How a nanobody meets the methionine patch of a Gti1/Pac2 family protein

The most distinctive residue in this site is a methionine that sits where a binder can reach it, beside a phenylalanine and a proline. Together they make a small greasy patch on a surface otherwise rich in charged and polar groups. The target is a Gti1/Pac2 family-domain-containing protein from Agaricomycetes, and the chain used here may be only one domain of it. The binder is a nanobody, a single antibody domain that reaches its target mainly through three loops, CDR1, CDR2 and CDR3. Nothing here was measured in a laboratory: the structures are computed, and so is every effect on binding.

Target sequence: MPLSGTTADVQPFYGYVDTTEDALRLIEAARRGVLPRVTRRFNELERRSMIRSGAVFVFSVEESGIKRWTEGLTWSQSRISGNFLIYREVADRNILRSSHQVSDSSDGSQSGHPVESHITLKPNGLIKKASTITVKINGSDHHLISYFTQEDVHSGRLHRPTSRSDLMALKIPAELLQSANFRYPLKLDGQRIGISQL

Starting nanobody: DVQLVESGGGLVQPGGSLRLSCAASESDVSLYPNAWYRQGPGEQRELVAVIFPDGKRLYADSVKGRFTISRDNAKNMVYLLMSNLRPEDTAVYYCNRLMGRPWGQGTQVTVSS

In silico complex, binder last:
């Protein structure tokens, strides 16, 4: 199936990627052509339009030419959470309010304060959740990037992939699971208190 | 399935106006970002305008101030009002959900004196 110009109905997923299984399901859906893949670097209007709460992107370097995913926003230091790196959007260069707070993500991490050029988090700013797993499809490593706001998740406005019956009908192939480079074991990810501790 | 049909293109002189229409048959245009794209001769398809569910609108710098995207939720339609058209606006125009597929046939806009 050609990546671009396919005649099959391909509708983006907008929602919340919570677990590693959520991410794997979306990558498999993109492999099958149920969801779109990114085929080239976004220009400025595309970035402003596409990078928003609920957005999810799947891509490989080979298909897209994107070696490093960037969108022109300013982010906090990454934090590792399971098989994801978490970044929070920064508003301006105000002084951090406390040395024991870096980017008050609810993940419980607190750095000994290095001065980050007076960084202040954007109120209800975007949170970028980047999969640390890579999934090999046809010899190419695929990545997943997702975005949300705390308000959209807490309000229930963003739904997980589990809300779409077409996505839940997909079986995640054993070969895909074997090819993934997990940082955190899949079994434990799904069995943590409240599979999403949100 | 989402099916979107573009119409309203034509031949106009520089400075003229056209209104493009996008009829959606399967999904509520108010629930997702809807976009107009265009593809000029020998060029890649480019995003021109977006309207979001909350009504926010974004435009490419090349058309800002001249083009207006809008929607009519009751008719399930998305529109692109193009004013003060220039020869470089000549393209096939497509509507779609942001990042959606497939692409329709599009509607040709030709700006020529």
């Amino acid at each position: 199936m050609p990546l671009s110009g396919t005649t099959a109905d391909v509708q983006p997923f907008y929602g919340y990627v919570d677990t590693t299984e959520d991410a794997l399901r979306l990558i498999e859906a993109a492999r099958r052509g149920v969801l779109p893949r990114v085929t080239r670097r976004f220009n400025e209007l595309e970035r402003r339009s596409m990078i928003r709460s609920g957005a999810v992107f799947v891509f490989s370097v080979e298909e897209s030419g994107i070696k490093r995913w960037t969108e022109g926003l300013t982010w906090s230091q990454s934090r590792i959470s399971g098989n994801f790196l978490i970044y929070r959007e920064v508003a301006d260069r105000n002084i951090l309010r406390s040395s024991h707070q870096v980017s008050d993500s609810s993940d419980g991490s607190q750095s000994g304060h290095p001065v980050e050029s007076h960084i202040t988090l954007k109120p209800n700013g975007l949170i970028k959740k980047a999969s640390t797993i890579t999934v090999k499809i046809n010899g190419s490593d695929h990545h997943l990037i997702s975005y949300f706001t705390q308000e959209d998740v807490h309000s229930g406005r963003l739904h997980r992939p589990t809300s779409r019956s077409d996505l839940m009908a997909l079986k995640i192939p054993a070969e895909l699971l074997q090819s993934a480079n997990f940082r955190y074991p899949l079994k434990l990810d799904g069995q943590r208190i409240g599979i999403s501790q949100l | 399935d989402v099916q979107l049909v573009e119409s309203g293109g034509g031949l106009v002189q520089p400075g003229g106006s056209l209104r493009l229409s996008c009829a959606a048959s399967e999904s509520d245009v108010s629930l997702y970002p809807n976009a107009w794209y265009r593809q000029g001769p020998g060029e890649q398809r480019e995003l021109v305008a977006v309207i979001f569910p909350d009504g926010k609108r974004l435009y490419a710098d090349s058309v800002k101030g001249r083009f207006t995207i809008s929607r009519d939720n009751a008719k399930n339609m998305v529109y692109l009002l193009m004013s003060n058209l220039r020869p470089e606006d000549t393209a096939v125009y497509y509507c779609n959900r942001l990042m959606g597929r497939p692409w329709g046939q599009g509607t040709q806009v030709t700006v020529s004196s």

Binder residues are numbered straight along the chain, not by an antibody scheme. The methionine is the target's Met50, and its neighbors in the patch are Pro36 and Phe57. In the starting model the binder's Met99, in CDR3, rests against all three and also against the target's Pro12. Next to it, the binder's Arg101 pairs backbone to backbone with the target's Val10, while CDR2 lies over the target helix that carries Arg48 and Ser49. Beyond that helix is the target's Arg52, a positive charge near CDR2. This starting nanobody is the first working design, and each step below is compared with the working design of the moment.

The first step makes three swaps at once: Y32D and P33A in CDR1, and P102K in CDR3. Tyr32 and Pro33 both pack against the target's Tyr14, and Pro102 lies loosely near Thr7, Ala8 and Asp9. The triple variant is a much poorer predicted binder, so the working design stays as it is. The model finds no reliable placement for it, so there are no new contacts to read. Losing two nonpolar surfaces beside Tyr14 may contribute, but the three swaps cannot be separated.

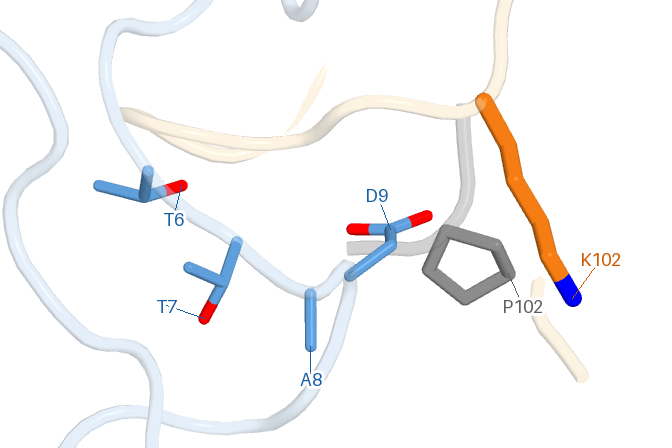
Close-up of P102K near the target's Thr6, Thr7, Ala8 and Asp9, with the old side chain in gray, the new one in orange and the target's residues in blue. In every panel, a dashed line is a polar contact in that particular model; the discussion ignores those that don't recur across predictions.

The next step is a single swap in CDR3, R101V. Arg101 packs on the target's Val10, pairs with it through the backbone, and makes a further backbone hydrogen bond to Gln11. Predicted affinity is far lower with valine, and the working design is unchanged. Again the model gives no dependable pose, so the contacts cannot show what fails. Valine is shorter and uncharged, and the likeliest reading is that this position needs the long arginine.

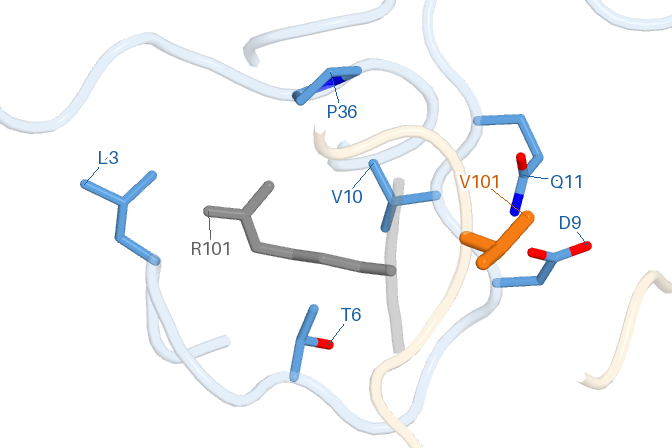
Close-up of R101V, laid onto the earlier design's pose, with the target's Leu3, Thr6, Asp9, Val10, Gln11 and Pro36.

L98M comes next, also in CDR3. Leu98 packs on the target's Ser49 and Met50, and its backbone hydrogen-bonds to Tyr14. The swap is predicted to be harmless, with affinity about the same, and it is not carried forward. Met98 still covers Ser49 and Met50, though the backbone bond to Tyr14 is gone. Leucine and methionine are both nonpolar and similar in size, which probably explains why so little changes.

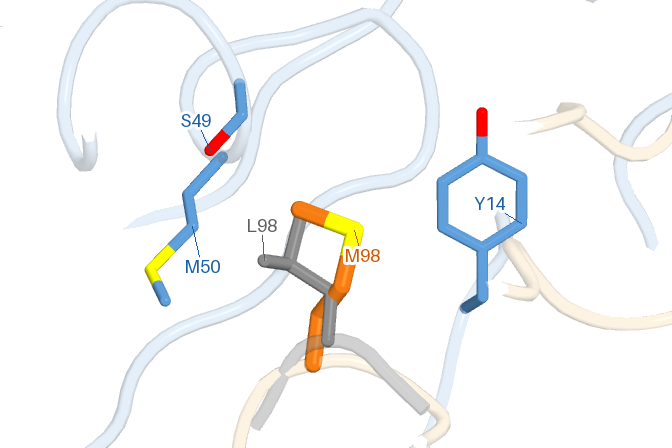
Close-up of L98M beside the target's Tyr14, Ser49 and Met50.

Now CDR2, with L58F. Leu58 packs on the target's Arg48 and Ser49. Phenylalanine is computed to be favorable here, a clear gain, and L58F joins the working design. Phe58 keeps both contacts and adds the target's Leu45. Nearby, the binder's Asp61 forms a salt bridge with Arg48. A larger aromatic ring can cover more of the helix than leucine, which is a plausible source of the gain.

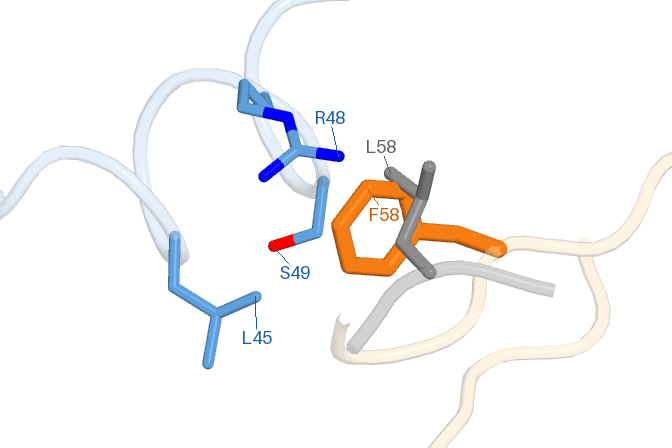
Close-up of L58F over the target's Leu45, Arg48 and Ser49.

Three swaps follow together: Y32I in CDR1, F58V in CDR2 and R101I in CDR3. In the working design Tyr32 now packs on the target's Gln11 and Pro12, Phe58 covers Leu45, Arg48 and Ser49, and Arg101 both packs on Val10 and pairs with its backbone. The combination is predicted to be strongly harmful and is dropped. Ile32 and Val58 make only slight contact, and Ile101 keeps the backbone pairing but loses its packing on Val10. Smaller side chains leaving less contact would fit this result, though no single swap can be blamed.

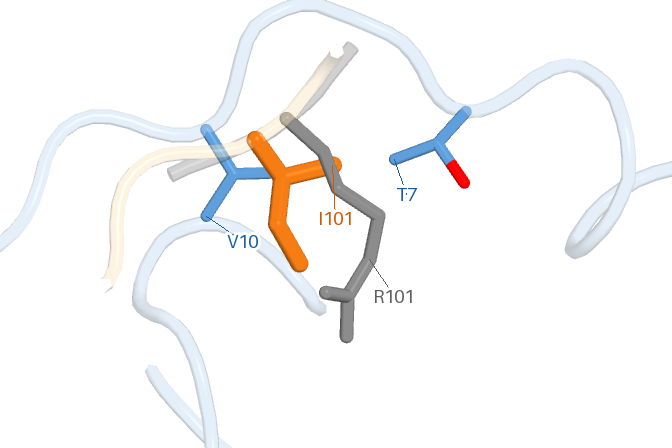
Close-up of R101I near the target's Thr7 and Val10.

The following step is P33Q alone, in CDR1. Pro33 packs on the target's Pro12 and Tyr14. As a predicted binder the variant is much poorer, and proline stays. Gln33 still touches Tyr14 but no longer Pro12, and the backbone hydrogen bond from the binder's Val2 to the target's Asp9 disappears. A polar side chain has replaced a nonpolar one without finding a hydrogen-bonding partner on the target, which may be part of the cost.

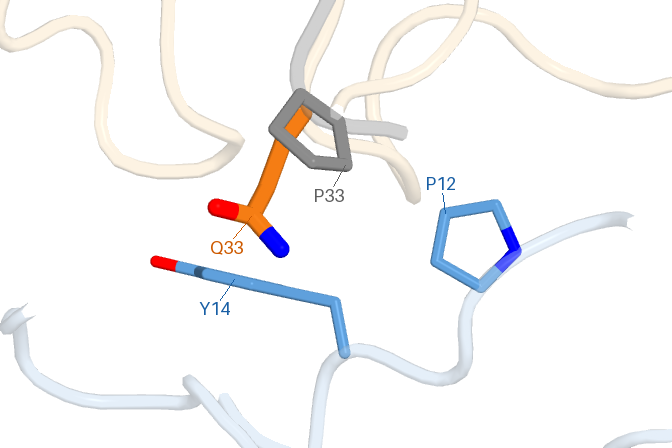
Close-up of P33Q beside the target's Pro12 and Tyr14.

P33Q then returns in company, with F52N and D54E, both in CDR2. Pro33 touches Pro12 and Tyr14 as before, Phe52 packs on the target's Tyr14 and Arg52, and Asp54 only grazes Arg52. This time predicted affinity is clearly higher, and all three swaps enter the working design. The whole binder shifts on the target. Gln33 now hydrogen-bonds to the backbone of Ser49 and packs on Arg52, Glu54 forms a salt bridge with Arg52, and Asn52 makes only light contact. Val50 comes to rest on Ser49, and the backbone of Tyr59 bonds to Arg48, while the salt bridge from Asp61 is lost. The same glutamine that is unfavorable alone is tolerated here, presumably because the new pose gives it polar partners. The gain belongs to the trio.

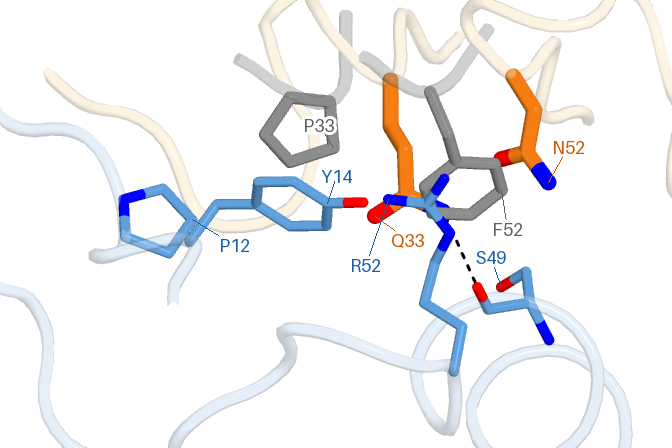
Close-up of P33Q and F52N with the target's Pro12, Tyr14, Ser49 and Arg52.

Three more CDR2 swaps are made together: N52D, P53W and F58Y. Asn52 lies lightly against the target's Ser49 and Arg52, Pro53 brushes Arg52, and Phe58 packs on Arg48 and Ser49. The result is computed to be highly unfavorable, and none is kept. No trustworthy pose emerges, so the contacts do not explain the loss. Tryptophan is far bulkier than proline and could crowd this loop, but the swaps were not tested apart.

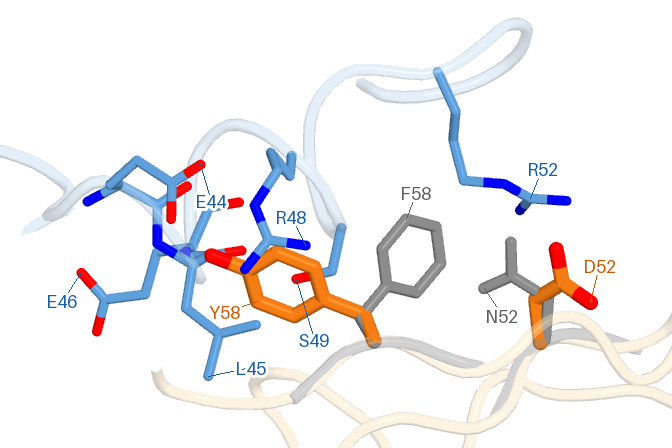
Close-up of N52D and F58Y, laid onto the earlier design's pose, with the target's Glu44, Leu45, Glu46, Arg48, Ser49 and Arg52.

E54Q is a cleaner question, because it changes a single CDR2 residue and barely alters its size. Glu54 holds the salt bridge with the target's Arg52. Predicted affinity falls a long way, and glutamate remains. Gln54 only skims Tyr14 and Arg52. Since the main difference is the lost negative charge, the salt bridge probably matters a good deal in this pose.

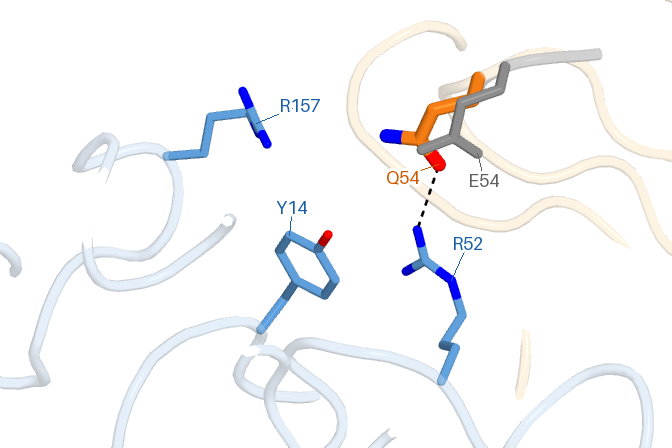
Close-up of E54Q near the target's Tyr14, Arg52 and Arg157.

The next step combines F58L and Y59T in CDR2 with M99I in CDR3. Phe58 packs on the target's Arg48 and Ser49, the backbone of Tyr59 bonds to Arg48, and Met99 fills the patch formed by Pro36, Met50 and Phe57. This variant is a far poorer predicted binder and is set aside. The model cannot place it reliably. Two of the swaps trim nonpolar side chains that pack on the target, which may hurt, but their shares are unknown.

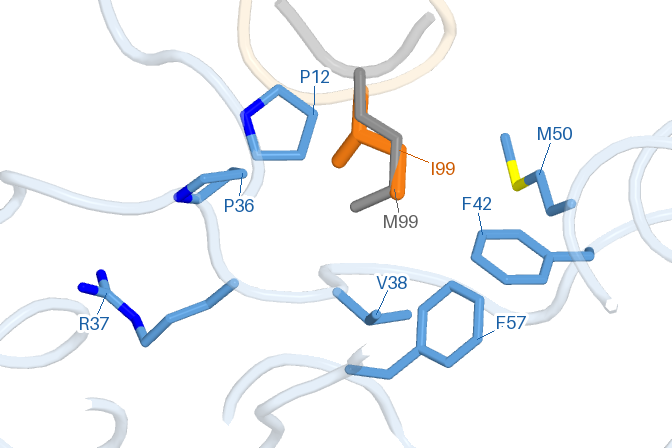
Close-up of M99I with the target's Pro12, Pro36, Arg37, Val38, Phe42, Met50 and Phe57.

In CDR3, G100S adds a small hydroxyl where there was no side chain. Gly100 comes near the target's Val10 without really engaging it. The swap is predicted to be helpful, plainly so, and Ser100 joins the working design. It hydrogen-bonds to the target's Gln11, and the binder's Arg97 gains a hydrogen bond to the same residue. A small polar group beside a polar glutamine is a sensible match.

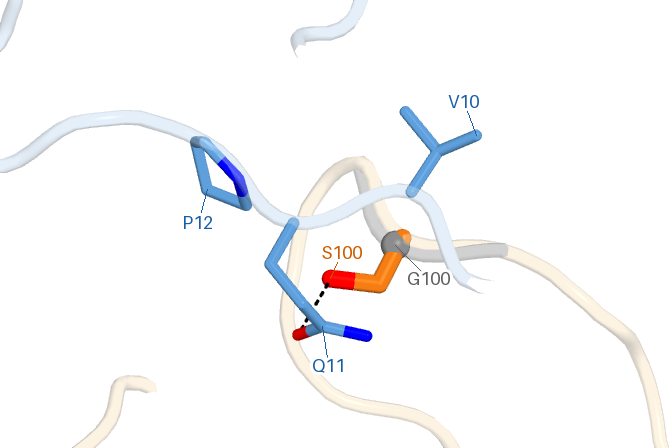
Close-up of G100S with the target's Val10, Gln11 and Pro12.

The same position is then changed again, with S100D. Ser100 has its hydrogen bond to the target's Gln11. Aspartate is predicted to be severely harmful, and serine stays. There is no dependable pose to inspect. Aspartate is larger than serine and carries a negative charge, and one or both may be poorly tolerated here, but the contacts cannot confirm it.

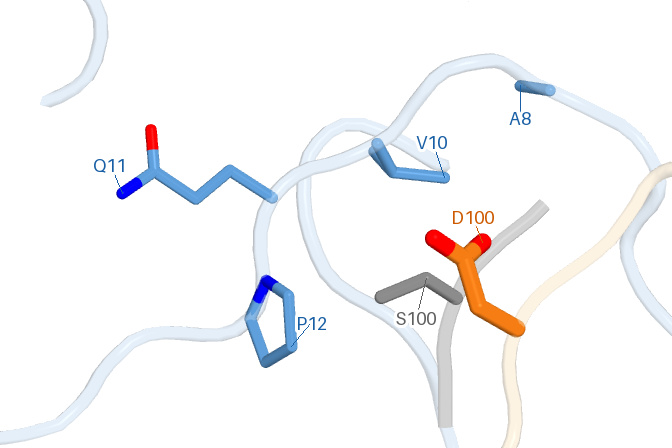
Close-up of S100D near the target's Ala8, Val10, Gln11 and Pro12.

P102V tests the end of CDR3, where Pro102 packs on the target's Asp9. Valine makes a poorer predicted binder, a plain loss though not a collapse, and proline is retained. Val102 still packs on Asp9. Arg97 trades its hydrogen bond to Gln11 for a salt bridge with Asp9, Met99 loses Met50, and the backbone pairing between Arg101 and the target's Val10 is gone. Proline is the more rigid residue, so it may help hold the loop in shape for that pairing.

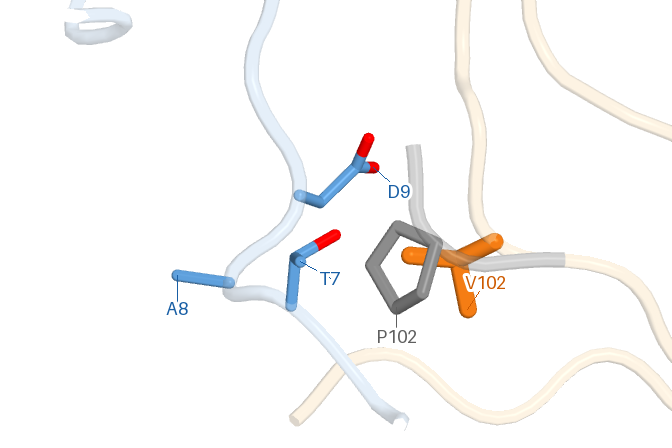
Close-up of P102V beside the target's Thr7, Ala8 and Asp9.

P102Y puts a large aromatic side chain at the same place, again starting from Pro102 on the target's Asp9. This too is computed to be unfavorable, to a moderate degree, and it is not adopted. Tyr102 keeps the contact with Asp9, and Met99 picks up Pro12, yet Arg101 loses both its packing on Val10 and its backbone pairing there. Extra size does not make up for the change, which again fits a role for proline's rigidity.

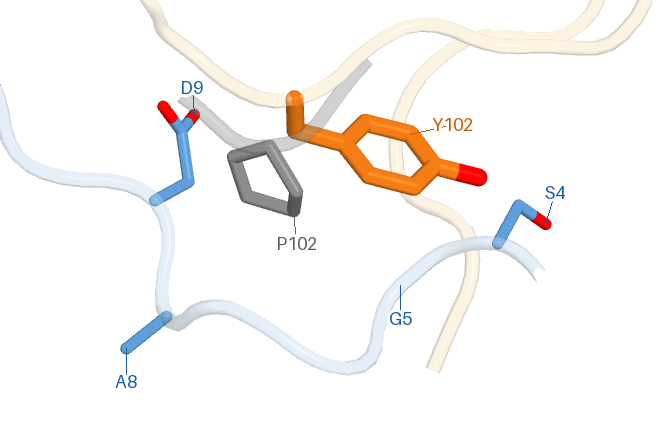
Close-up of P102Y with the target's Ser4, Gly5, Ala8 and Asp9.

Back in CDR2, three swaps arrive together: N52D, E54L and Y59D. Asn52 makes light contact with the target's Ser49 and Arg52, Glu54 has its salt bridge with Arg52, and the backbone of Tyr59 bonds to Arg48. The set is a much poorer predicted binder and is rejected. The pose moves: Asp52 takes up a salt bridge with Arg52, Leu54 lands on Asp152, Arg157 and Leu158, and Asp59 holds no lasting contact. Gln33 also loses its bond to Ser49. A negative charge near Arg52 is evidently not enough by itself, although the three effects cannot be untangled.

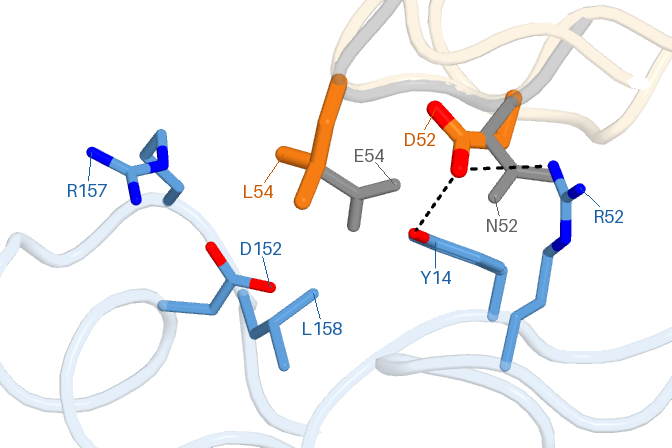
Close-up of N52D and E54L, with the old binder laid onto the new pose, near the target's Tyr14, Arg52, Asp152, Arg157 and Leu158.

V50M changes one CDR2 residue that packs on the target's Ser49. Predicted affinity drops sharply, and valine is kept. No reliable pose is available, so the contacts give no direct reason. Methionine is longer than valine, and a tight fit against the helix would explain the result.

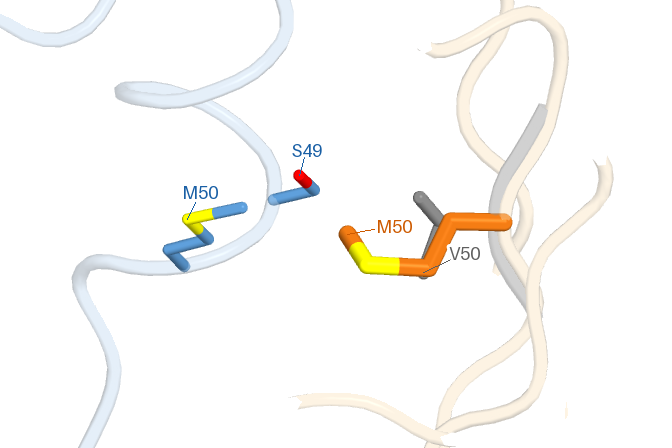
Close-up of V50M beside the target's Ser49 and Met50.

The best design overall is therefore the one that carries L58F, P33Q, F52N, D54E and G100S. It is a far better predicted binder than the starting nanobody, and the model is confident of its interface, though whether it really binds is unknown.

Final nanobody: DVQLVESGGGLVQPGGSLRLSCAASESDVSLYQNAWYRQGPGEQRELVAVINPEGKRFYADSVKGRFTISRDNAKNMVYLLMSNLRPEDTAVYYCNRLMSRPWGQGTQVTVSS

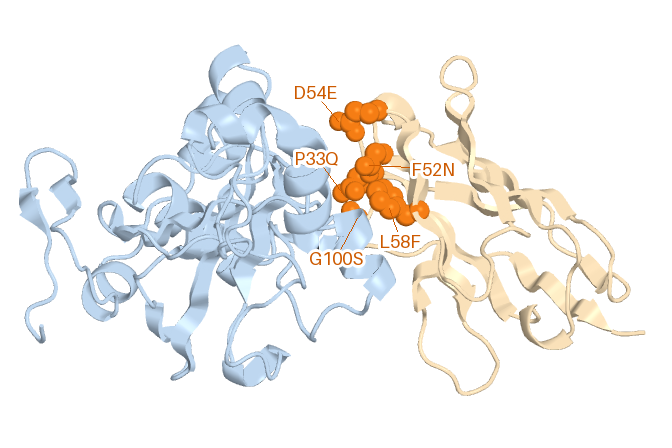
The whole final complex, with the target in pale blue, the binder in pale orange and the side chains that differ from the start shown as orange spheres.

What does this target want from a binder? In CDR3, the predictions favor arginine at 101, lying along the target's Val10, since valine alone is very unfavorable there and isoleucine fares badly in company. They favor a small polar serine at 100, facing Gln11, over both glycine and aspartate. At 102 they prefer proline to valine or tyrosine. Met99 fits the patch of Pro36, Met50 and Phe57; isoleucine there was tried only alongside other swaps, so its own effect is open. At 98, leucine and methionine looked interchangeable in the starting design.

In CDR2, the predictions favor a phenylalanine at 58 over leucine to cover the helix at Arg48 and Ser49, a compact valine at 50 rather than methionine, and a glutamate at 54 to meet the positive charge of Arg52. Its neutral twin, glutamine, is much poorer. Glutamine at 33 depends on its setting: it is harmful alone, but part of a gain when Asn52 and Glu54 come with it. The roles of Asn52 and Tyr59 are less certain, because neither was ever changed alone.

The things to avoid, as far as the predictions go, are a negative charge at 100, extra length at 50 and loss of the charge at 54. Some like charges also remain close together in the final model: the binder's Asp1 near the target's Asp9, Asp61 near Glu44, and Lys64 near Arg48. No step tests them, so whether changing them would help remains an open question.